# Minibinder variants against a Pseudonocardiaceae anti-sigma factor

The target is an anti-sigma factor from Pseudonocardiaceae.

Target sequence: MTKPEQPDPSGDEIEVRVAADAAQLPMLRAITSAVAMRQDHNLDSIADLKMAVDEACSMLVLRAIAGSILTVRYTPKNEIKVVATALSDTDDWPDTGAFSWHVLTTLTDSLDAGVSQAPADPGGHLLWIEVTKRNAAGGE

Starting binder sequence: MSEYIREAEEFARKFFDGDEEVIRNLAELLERLEAGEDENAILEIIHRSKEGPEPIIEVSPSELRRR

A model of the two together, with the target as the first chain:
Amino acid sequence: MTKPEQPDPSGDEIEVRVAADAAQLPMLRAITSAVAMRQDHNLDSIADLKMAVDEACSMLVLRAIAGSILTVRYTPKNEIKVVATALSDTDDWPDTGAFSWHVLTTLTDSLDAGVSQAPADPGGHLLWIEVTKRNAAGGE
Amino acid sequence: MSEYIREAEEFARKFFDGDEEVIRNLAELLERLEAGEDENAILEIIHRSKEGPEPIIEVSPSELRRR
């Protein structure tokens, strides 16, 4: 059930840990853009992934315990995988009926999310969300 | 005066081909942390490879204030 347990051992991974705060979203957008550019994604896929990570992290920050950590892991291959996690007091996640969820499905090639038990806090919930994005077709 | 920018440039050059947006955002974060405007802020960037995890950037309010 714990999605974010093992990194991909066949490739490089960048893990970013920041305060779960909207003030950190510009940093995450910058890193996302840089990761996608380094993987030779075209402008359309870079823009889509940036918006997807921004939307996903915004949803997590809204539900995160104040003062906790937002963790974002990038697996930078031709298909970029991004997994974001946050600690929360609620297990009401994901809201697949929300407009934000629909936006994420249109921006990404795959989208998954769930809830795990927080490792050291049996009353807390670890919310996770995973997106993947391939380089846009016909955009080379 | 440019210590934060230099650190951001070295990180961005090594891992993101000198991306200016990464440099700008990292430097701004470090300045806010030094000023104490984000008392619970933390920034960790970890590169994980077949050789294991390597911390690239580790910033905490107490360590940053010593700079």
């Amino acid at each position: 059930m714990t999605k974010p347990e093992q990194p991909d051992p066949s490739g490089d991974e960048i893990e970013v840990r920041v305060a779960a705060d909207a003030a950190q979203l510009p940093m995450l957008r910058a890193i996302t853009s840089a990761v996608a550019m380094r993987q030779d994604h075209n402008l359309d896929s870079i823009a889509d992934l940036k918006m997807a990570v921004d939307e996903a992290c915004s949803m997590l920050v809204l539900r995160a315990i104040a003062g906790s950590i937002l963790t974002v892991r990038y697996t930078p291959k031709n298909e970029i995988k991004v997994v974001a996690t946050a600690l929360s007091d609620t297990d009401d996640w994901p809201d697949t009926g929300a407009f934000s969820w629909h936006v994420l499905t249109t921006l990404t090639d795959s989208l998954d999310a769930g809830v795990s038990q927080a490792p050291a806090d049996p009353g807390g919930h670890l919310l996770w969300i995973e997106v993947t994005k391939r380089n846009a077709a016909g955009g080379e | 005066m440019s210590e934060y920018i230099r650190e951001a440039e070295e990180f961005a050059r090594k891992f993101f081909d000198g991306d200016e947006e990464v440099i700008r955002n990292l430097a701004e974060l470090l300045e806010r942390l030094e000023a104490g405007e984000d008392e619970n802020a933390i920034l960790e960037i970890i590169h994980r490879s077949k050789e294991g995890p390597e911390p690239i950037i580790e910033v905490s309010p107490s360590e940053l204030r010593r700079r």

Every complex described here is a computed model, and every binding outcome is a prediction drawn from such models rather than a measurement.

## Leu29Glu

Leu29Glu, in the binder's second helix, gives a better predicted binder than the starting sequence. Leucine only grazes target Gln24 and Met27, whereas glutamate hydrogen-bonds to Gln24 and rests against Met27. Glutamate probably suits this spot because its carboxylate can pair with an amide while its methylene groups cover nonpolar surface. Other contacts shift too, with binder Phe15 now reaching target Ile14. This variant becomes the parent sequence, on which further substitutions are made.

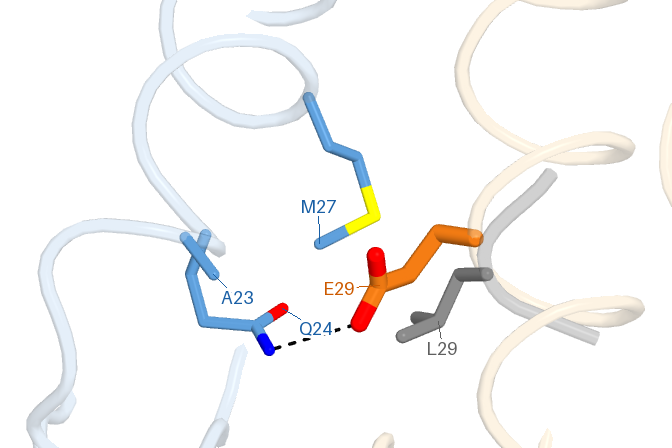
Leu29Glu beside target Ala23, Gln24 and Met27, with the old side chain gray, the new one orange and target residues blue. Here and below, any dashes link polar atoms that lie close in one sampled model; only those that persist from model to model count as bonds in the text.

## Phe15His + Ile42Phe

Phe15His + Ile42Phe comes out behind the parent sequence in the prediction. In the binder's first helix, Phe15 lies against target Ile14 and makes a backbone hydrogen bond to target Arg38; the more polar histidine only brushes Arg38. At binder loop position 42, phenylalanine keeps isoleucine's contacts with target Val18 and Ile69 but trades Ala19 for Arg17. Uncovering Ile14 is a plausible cost, although the substitutions are not tested separately.

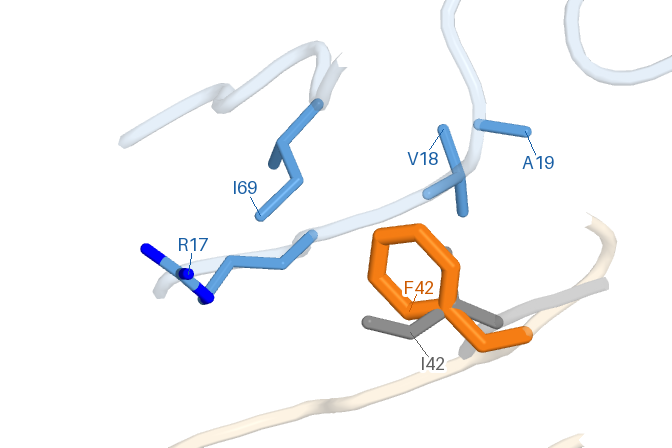
Ile42Phe near target Arg17, Val18, Ala19 and Ile69.

## Asp19Gln + Arg32Pro

The Asp19Gln + Arg32Pro variant is a far poorer predicted binder. In the parent sequence, loop residue Asp19 touches target Ala34, and Arg32 in the second helix scarcely reaches target Gln24. The variant cannot be placed reliably on the target, so its contacts are unknown. Proline lacks the amide hydrogen used in helical hydrogen bonding and may distort the helix, though the loop substitution could also contribute.

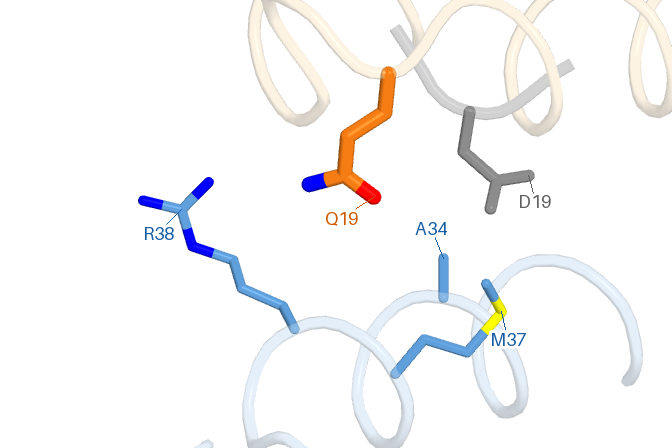
Asp19Gln overlaid on the parent's pose, near target Ala34, Met37 and Arg38.

## Glu29Leu + Ile42Phe

Glu29Leu + Ile42Phe comes out about level in the prediction, and the parent sequence is retained. Restoring leucine removes the hydrogen bond to target Gln24 and loosens contact with target Met27. Binder Phe42 covers target Val18, Ala19 and Ile69, as isoleucine does, and adds Arg17. The larger ring may offset the loss at position 29, which would point to histidine as the liability in Phe15His + Ile42Phe.

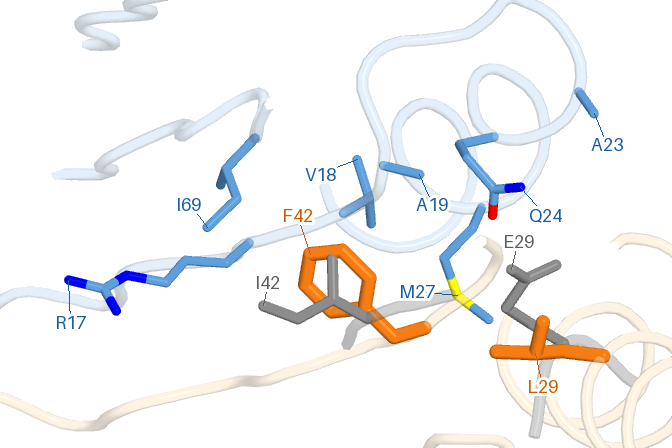
Glu29Leu and Ile42Phe with target residues including Arg17, Val18, Gln24, Met27 and Ile69.

## Phe15Leu

Phe15Leu alone yields a poorer predicted binder. It replaces the aromatic ring lying against target Ile14 with a smaller, branched side chain. No dependable model of the complex emerges, leaving open whether that contact or the backbone hydrogen bond to target Arg38 survives. Any cost of the smaller side chain may depend on the surrounding binder sequence.

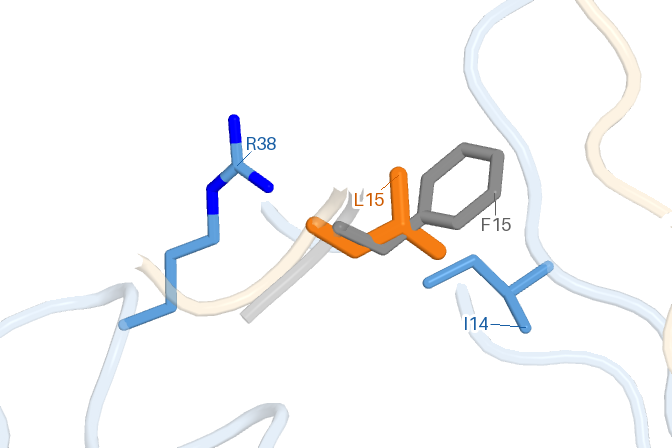
Phe15Leu beside target Ile14 and Arg38.

## Ile45Phe + Ile46Glu

With Ile45Phe + Ile46Glu, the binder falls far behind in the prediction. These residues belong to the binder's strand, which pairs with a target strand: Ile45 sits against target Val16, and Ile46 meets target Glu15 through packing and backbone hydrogen bonding. The variant has no reliable docked arrangement. Both substitutions remove β-branched residues that favor strands; phenylalanine may also crowd Val16, and glutamate may repel Glu15.

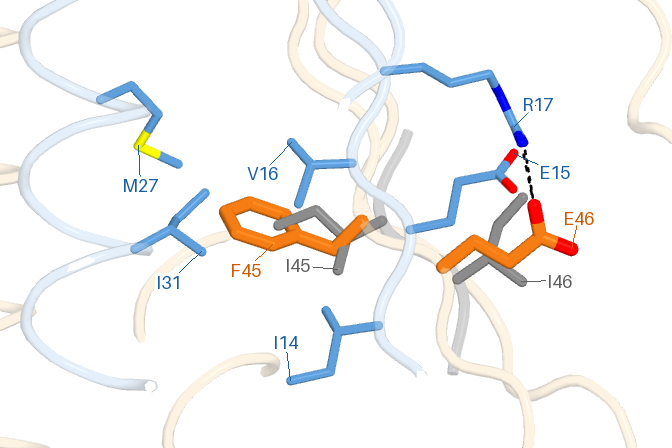
Ile45Phe and Ile46Glu near target Ile14 through Arg17, Met27 and Ile31.

## Asn25Leu + Leu33Ile

Asn25Leu + Leu33Ile comes out ahead in the prediction, and both second-helix substitutions enter the parent sequence. Binder Asn25 touches target Met27 and Ala30, while leucine retains only Met27. Position 33 makes no consistent target contact with either side chain. A hydrocarbon partner may suit methionine better than an amide does, but an internal effect of Ile33 cannot be excluded. Elsewhere, binder Arg48 gains a salt bridge to target Glu13.

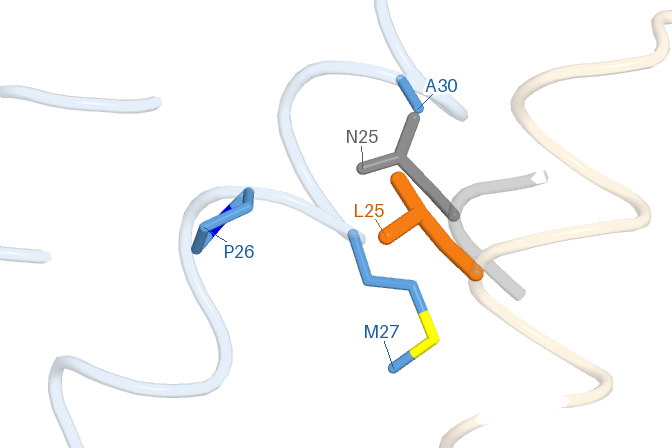
Asn25Leu beside target Pro26, Met27 and Ala30.

## Leu25Trp + Glu29Thr

Leu25Trp + Glu29Thr makes a much poorer predicted binder. In the parent sequence, Leu25 rests on target Met27 and Glu29 hydrogen-bonds to target Gln24. The variant's placement is too uncertain to show what replaces these contacts. Tryptophan may be too bulky between the binder and target helices, while threonine has a shorter reach than glutamate and is less favorable in a helix.

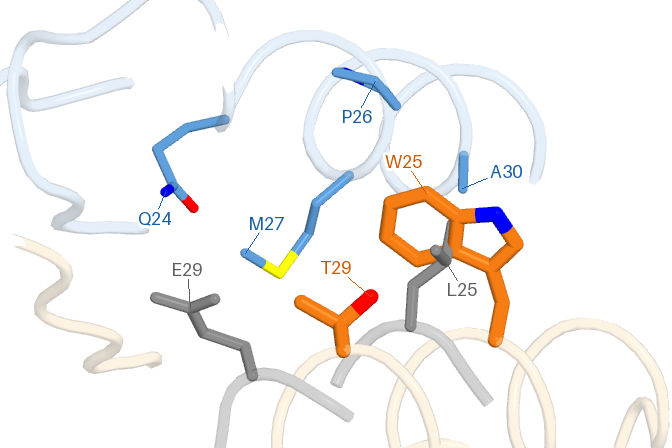
Leu25Trp and Glu29Thr near target Gln24, Pro26, Met27 and Ala30.

## Phe16Asn

The single substitution Phe16Asn comes out far behind in the prediction. From the binder's first helix, Phe16 presses against Ala34 and Val35 on a target helix. Asparagine keeps only Ala34, and binder Asp19 and Glu21 lose their respective contacts with target Ala34 and Ala30. A large hydrophobic side chain appears to seat this whole region, a role that a small polar amide is unlikely to fill.

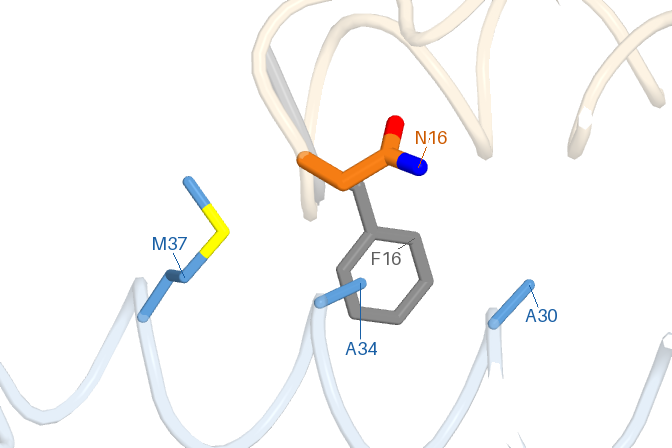
Phe16Asn near target Ala30, Ala34 and Met37, with the parent binder overlaid on the variant's pose.

## Glu21Gln + Leu43Ala

Glu21Gln + Leu43Ala is a far poorer predicted binder than the parent sequence. Binder Glu21, in the second helix, ordinarily touches target Ala30, and strand residue Leu43 touches target Met27. The variant yields no trustworthy complex. Glutamine preserves size but removes a charge, whereas alanine removes most of a hydrophobic side chain and may leave a cavity. Either could contribute.

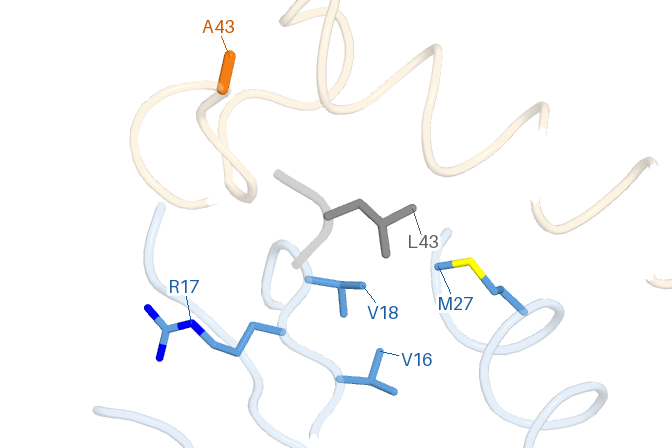
Leu43Ala overlaid on the parent's pose, near target Val16, Arg17, Val18 and Met27.

## Arg48Pro

Arg48Pro puts the binder behind in the prediction. At the end of the binder's strand, arginine lies against target Pro7, forms salt bridges with target Glu13 and Glu15, and pairs its backbone with that of Glu13. Proline merely touches target Glu13 and Ile14. Having neither a positive charge nor an amide hydrogen, it probably gives up more than new contacts from neighboring binder Ile46 and His47 can repay.

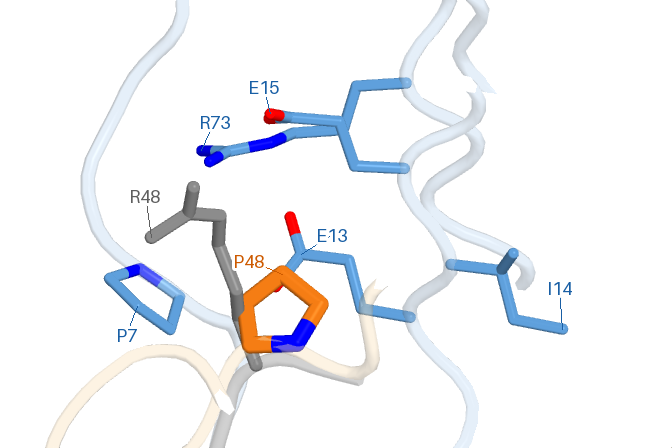
Arg48Pro among target Pro7, Glu13, Ile14, Glu15 and Arg73.

## Asp19Leu + Leu43Ile

The prediction places Asp19Leu + Leu43Ile far behind the parent sequence. The original residues contact target Ala34 and Met27, respectively, but the variant cannot be positioned with confidence. Aspartate often stabilizes turns between helices, and both variants that replace binder Asp19 fare badly, suggesting a structural role. Each carries a second substitution, however, so that role remains an inference.

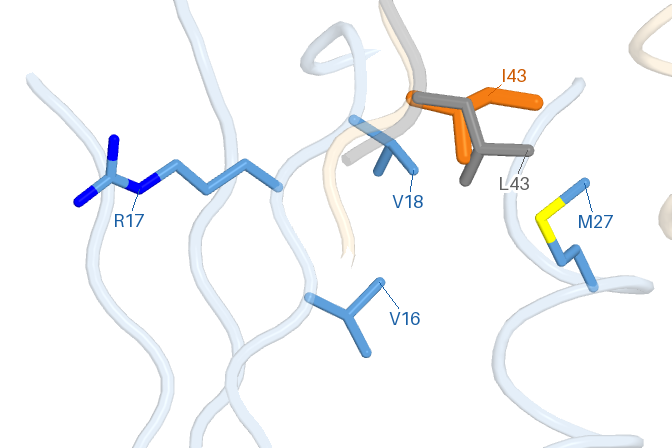
Leu43Ile near target Val16, Arg17, Val18 and Met27.

## Leu26Phe

Leu26Phe produces a poorer predicted binder. Leucine in the binder's second helix contacts target Met27, whereas phenylalanine reaches target Ile31 instead. Nearby, binder Phe16 loses target Val35 and binder Asp19 loses target Ala34. The ring is suitably nonpolar, but its bulk seems to disturb the fit along the target helix.

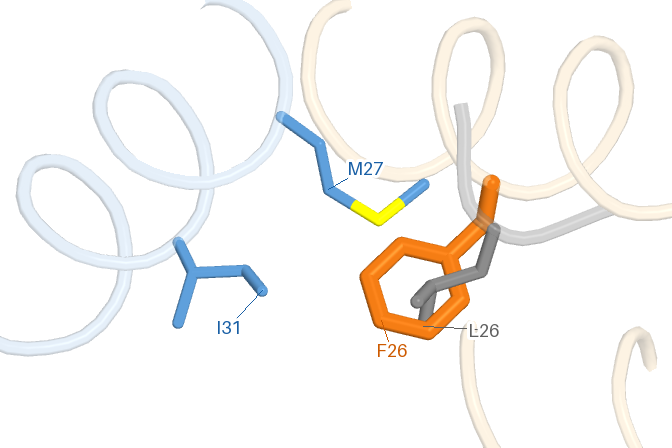
Leu26Phe beside target Met27 and Ile31.

## Glu9Leu + Phe15Leu

Glu9Leu + Phe15Leu is a better predicted binder and becomes the parent sequence. Position 9, in the binder's first helix, has no persistent target contact before or after. Leu15 keeps the contact with target Ile14 but loses the backbone hydrogen bond to target Arg38, so the contacts do not explain the gain.

Phe15Leu alone comes out behind in an earlier parent, which suggests that context matters. Leu9 might alter the binder's own packing, but Leu25 and Ile33 are also present now, so it cannot take sole credit.

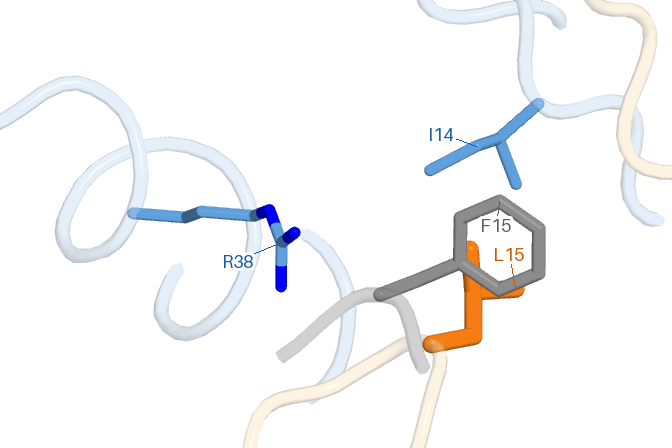
Phe15Leu with target Ile14 and Arg38.

## Ser49Tyr

Ser49Tyr comes out far behind in the prediction. Serine sits in the loop just past the binder's strand, where its backbone hydrogen-bonds to that of target Gly11. Modeling gives no credible placement for the variant. Although the original bond uses only main-chain atoms, a large aromatic side chain may prevent the close approach it requires.

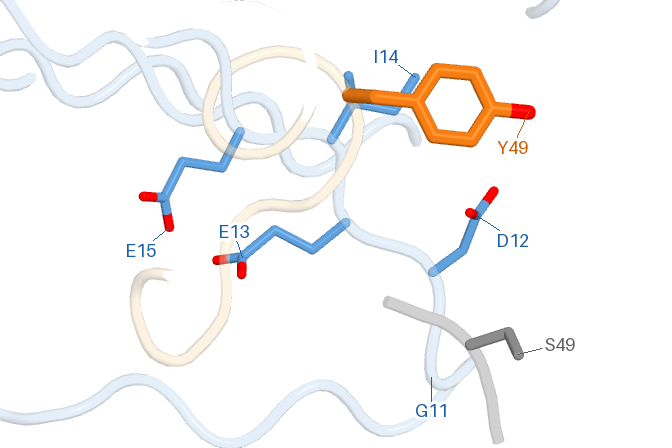
Ser49Tyr overlaid on the parent's pose, near target Gly11 through Glu15.

## Phe11Arg

Phe11Arg moves ahead in the prediction and is carried forward. Neither side chain at this first-helix position makes a lasting contact with the target, so the interface offers no direct explanation. Arginine favors helices and tolerates solvent exposure, which might benefit the binder's own fold.

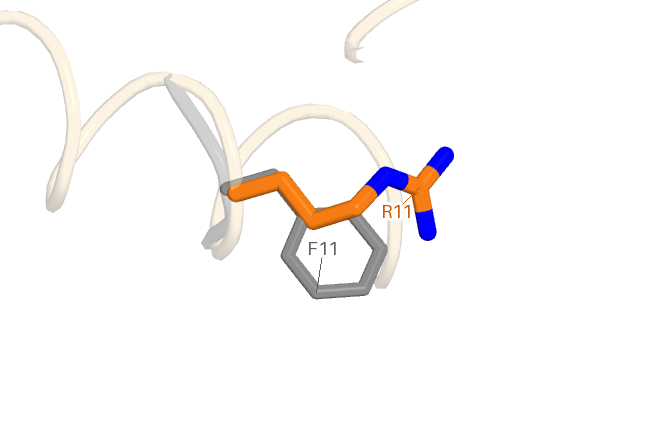
Phe11Arg, with no target residue near enough to be drawn.

## Asn40Tyr + Glu44Gln

Asn40Tyr + Glu44Gln leaves predicted binding essentially unchanged and is not adopted. In a binder loop, tyrosine settles against target Gly67, which asparagine only skims. On the strand, Gln44 preserves the packing and backbone pairing with target Arg17 while replacing the salt bridge with a hydrogen bond. Either the charge at position 44 is dispensable or the tyrosine compensates for its loss.

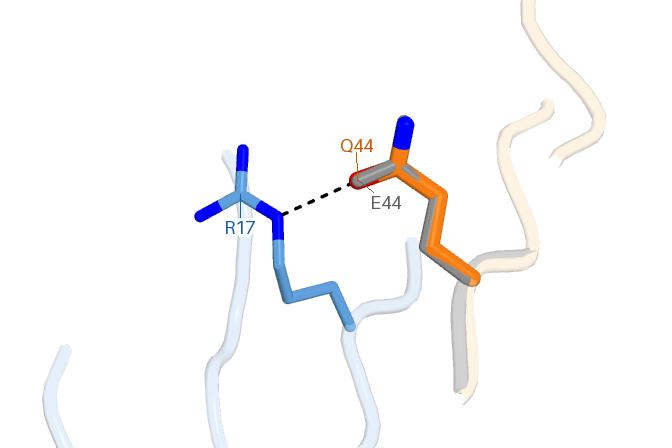
Glu44Gln beside target Arg17.

## Leu15Trp + Asp17Glu

The Leu15Trp + Asp17Glu variant is a poorer predicted binder. Tryptophan contacts target Ile14 and Arg38 but lacks the backbone hydrogen bond to Arg38 that Leu15 makes in the current parent. Binder loop residue Asp17 forms a salt bridge with the same arginine, whereas glutamate makes no stable target contact. Conserving charge thus need not conserve a salt bridge; glutamate's extra length or tryptophan's bulk may spoil the geometry.

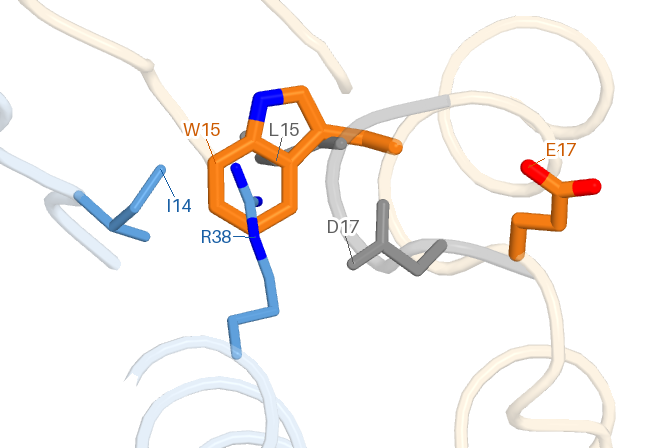
Leu15Trp and Asp17Glu near target Ile14 and Arg38.

## Leu26Ile + Leu43Val

Leu26Ile + Leu43Val comes out ahead in the prediction, and both substitutions are kept. Binder Ile26 maintains leucine's contact with target Met27, while the shorter Val43 on the strand only grazes target Met27 and Arg17. Binder Leu25 gains contacts with target Pro26 and Met27. The pair may let the second helix settle more closely. Valine's preference for strands is unlikely to be the whole explanation, since isoleucine shares it and Asp19Leu + Leu43Ile falls far behind.

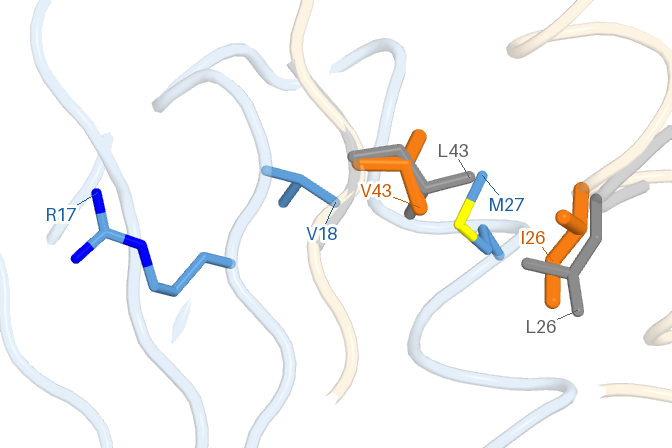
Leu26Ile and Leu43Val near target Arg17, Val18 and Met27.

## The final sequence

The best design of the series carries Glu9Leu + Phe11Arg + Phe15Leu + Asn25Leu + Leu26Ile + Leu29Glu + Leu33Ile + Leu43Val. It is a far better predicted binder than the starting sequence, and its interface is modeled with confidence.

Final binder sequence: MSEYIREALERARKLFDGDEEVIRLIAEELERIEAGEDENAIVEIIHRSKEGPEPIIEVSPSELRRR

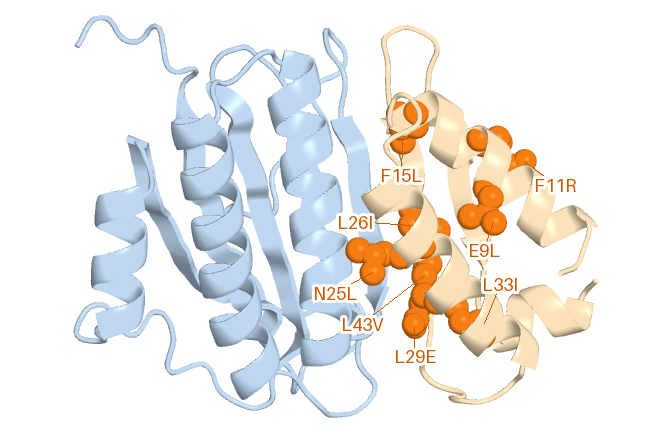
The final complex, with the target pale blue, the binder pale orange and side chains that differ from the start as orange spheres.

## What this target wants from a binder

The predictions favor closely fitted hydrophobic side chains along the target helix. Binder Phe16 meets target Ile31 and the adjacent strand's Ile14, while binder Val22, Leu25 and Ile26 cover target Pro26, Met27, Ala30 and Ile31. At the edge of this patch, binder Glu29 supplies a polar partner for target Gln24. Binder position 15 covers target Ile14 with leucine or phenylalanine, depending on the surrounding sequence.

They also favor a binder strand whose backbone at positions 44, 46 and 48 pairs with target Arg17, Glu15 and Glu13. Nonpolar binder residues at 42 and 45 cover target Val18, Ile69 and Val16, and binder Arg48 complements the negative charges of target Glu13 and Glu15.

The predictions disfavor a small polar residue at binder position 16, an aromatic ring at 26 or 49, and proline at 48. Less directly, paired substitutions argue for keeping Asp17, Asp19, Ile45 and Ile46, and for avoiding tryptophan at 15 or 25, proline in the second helix and alanine at 43.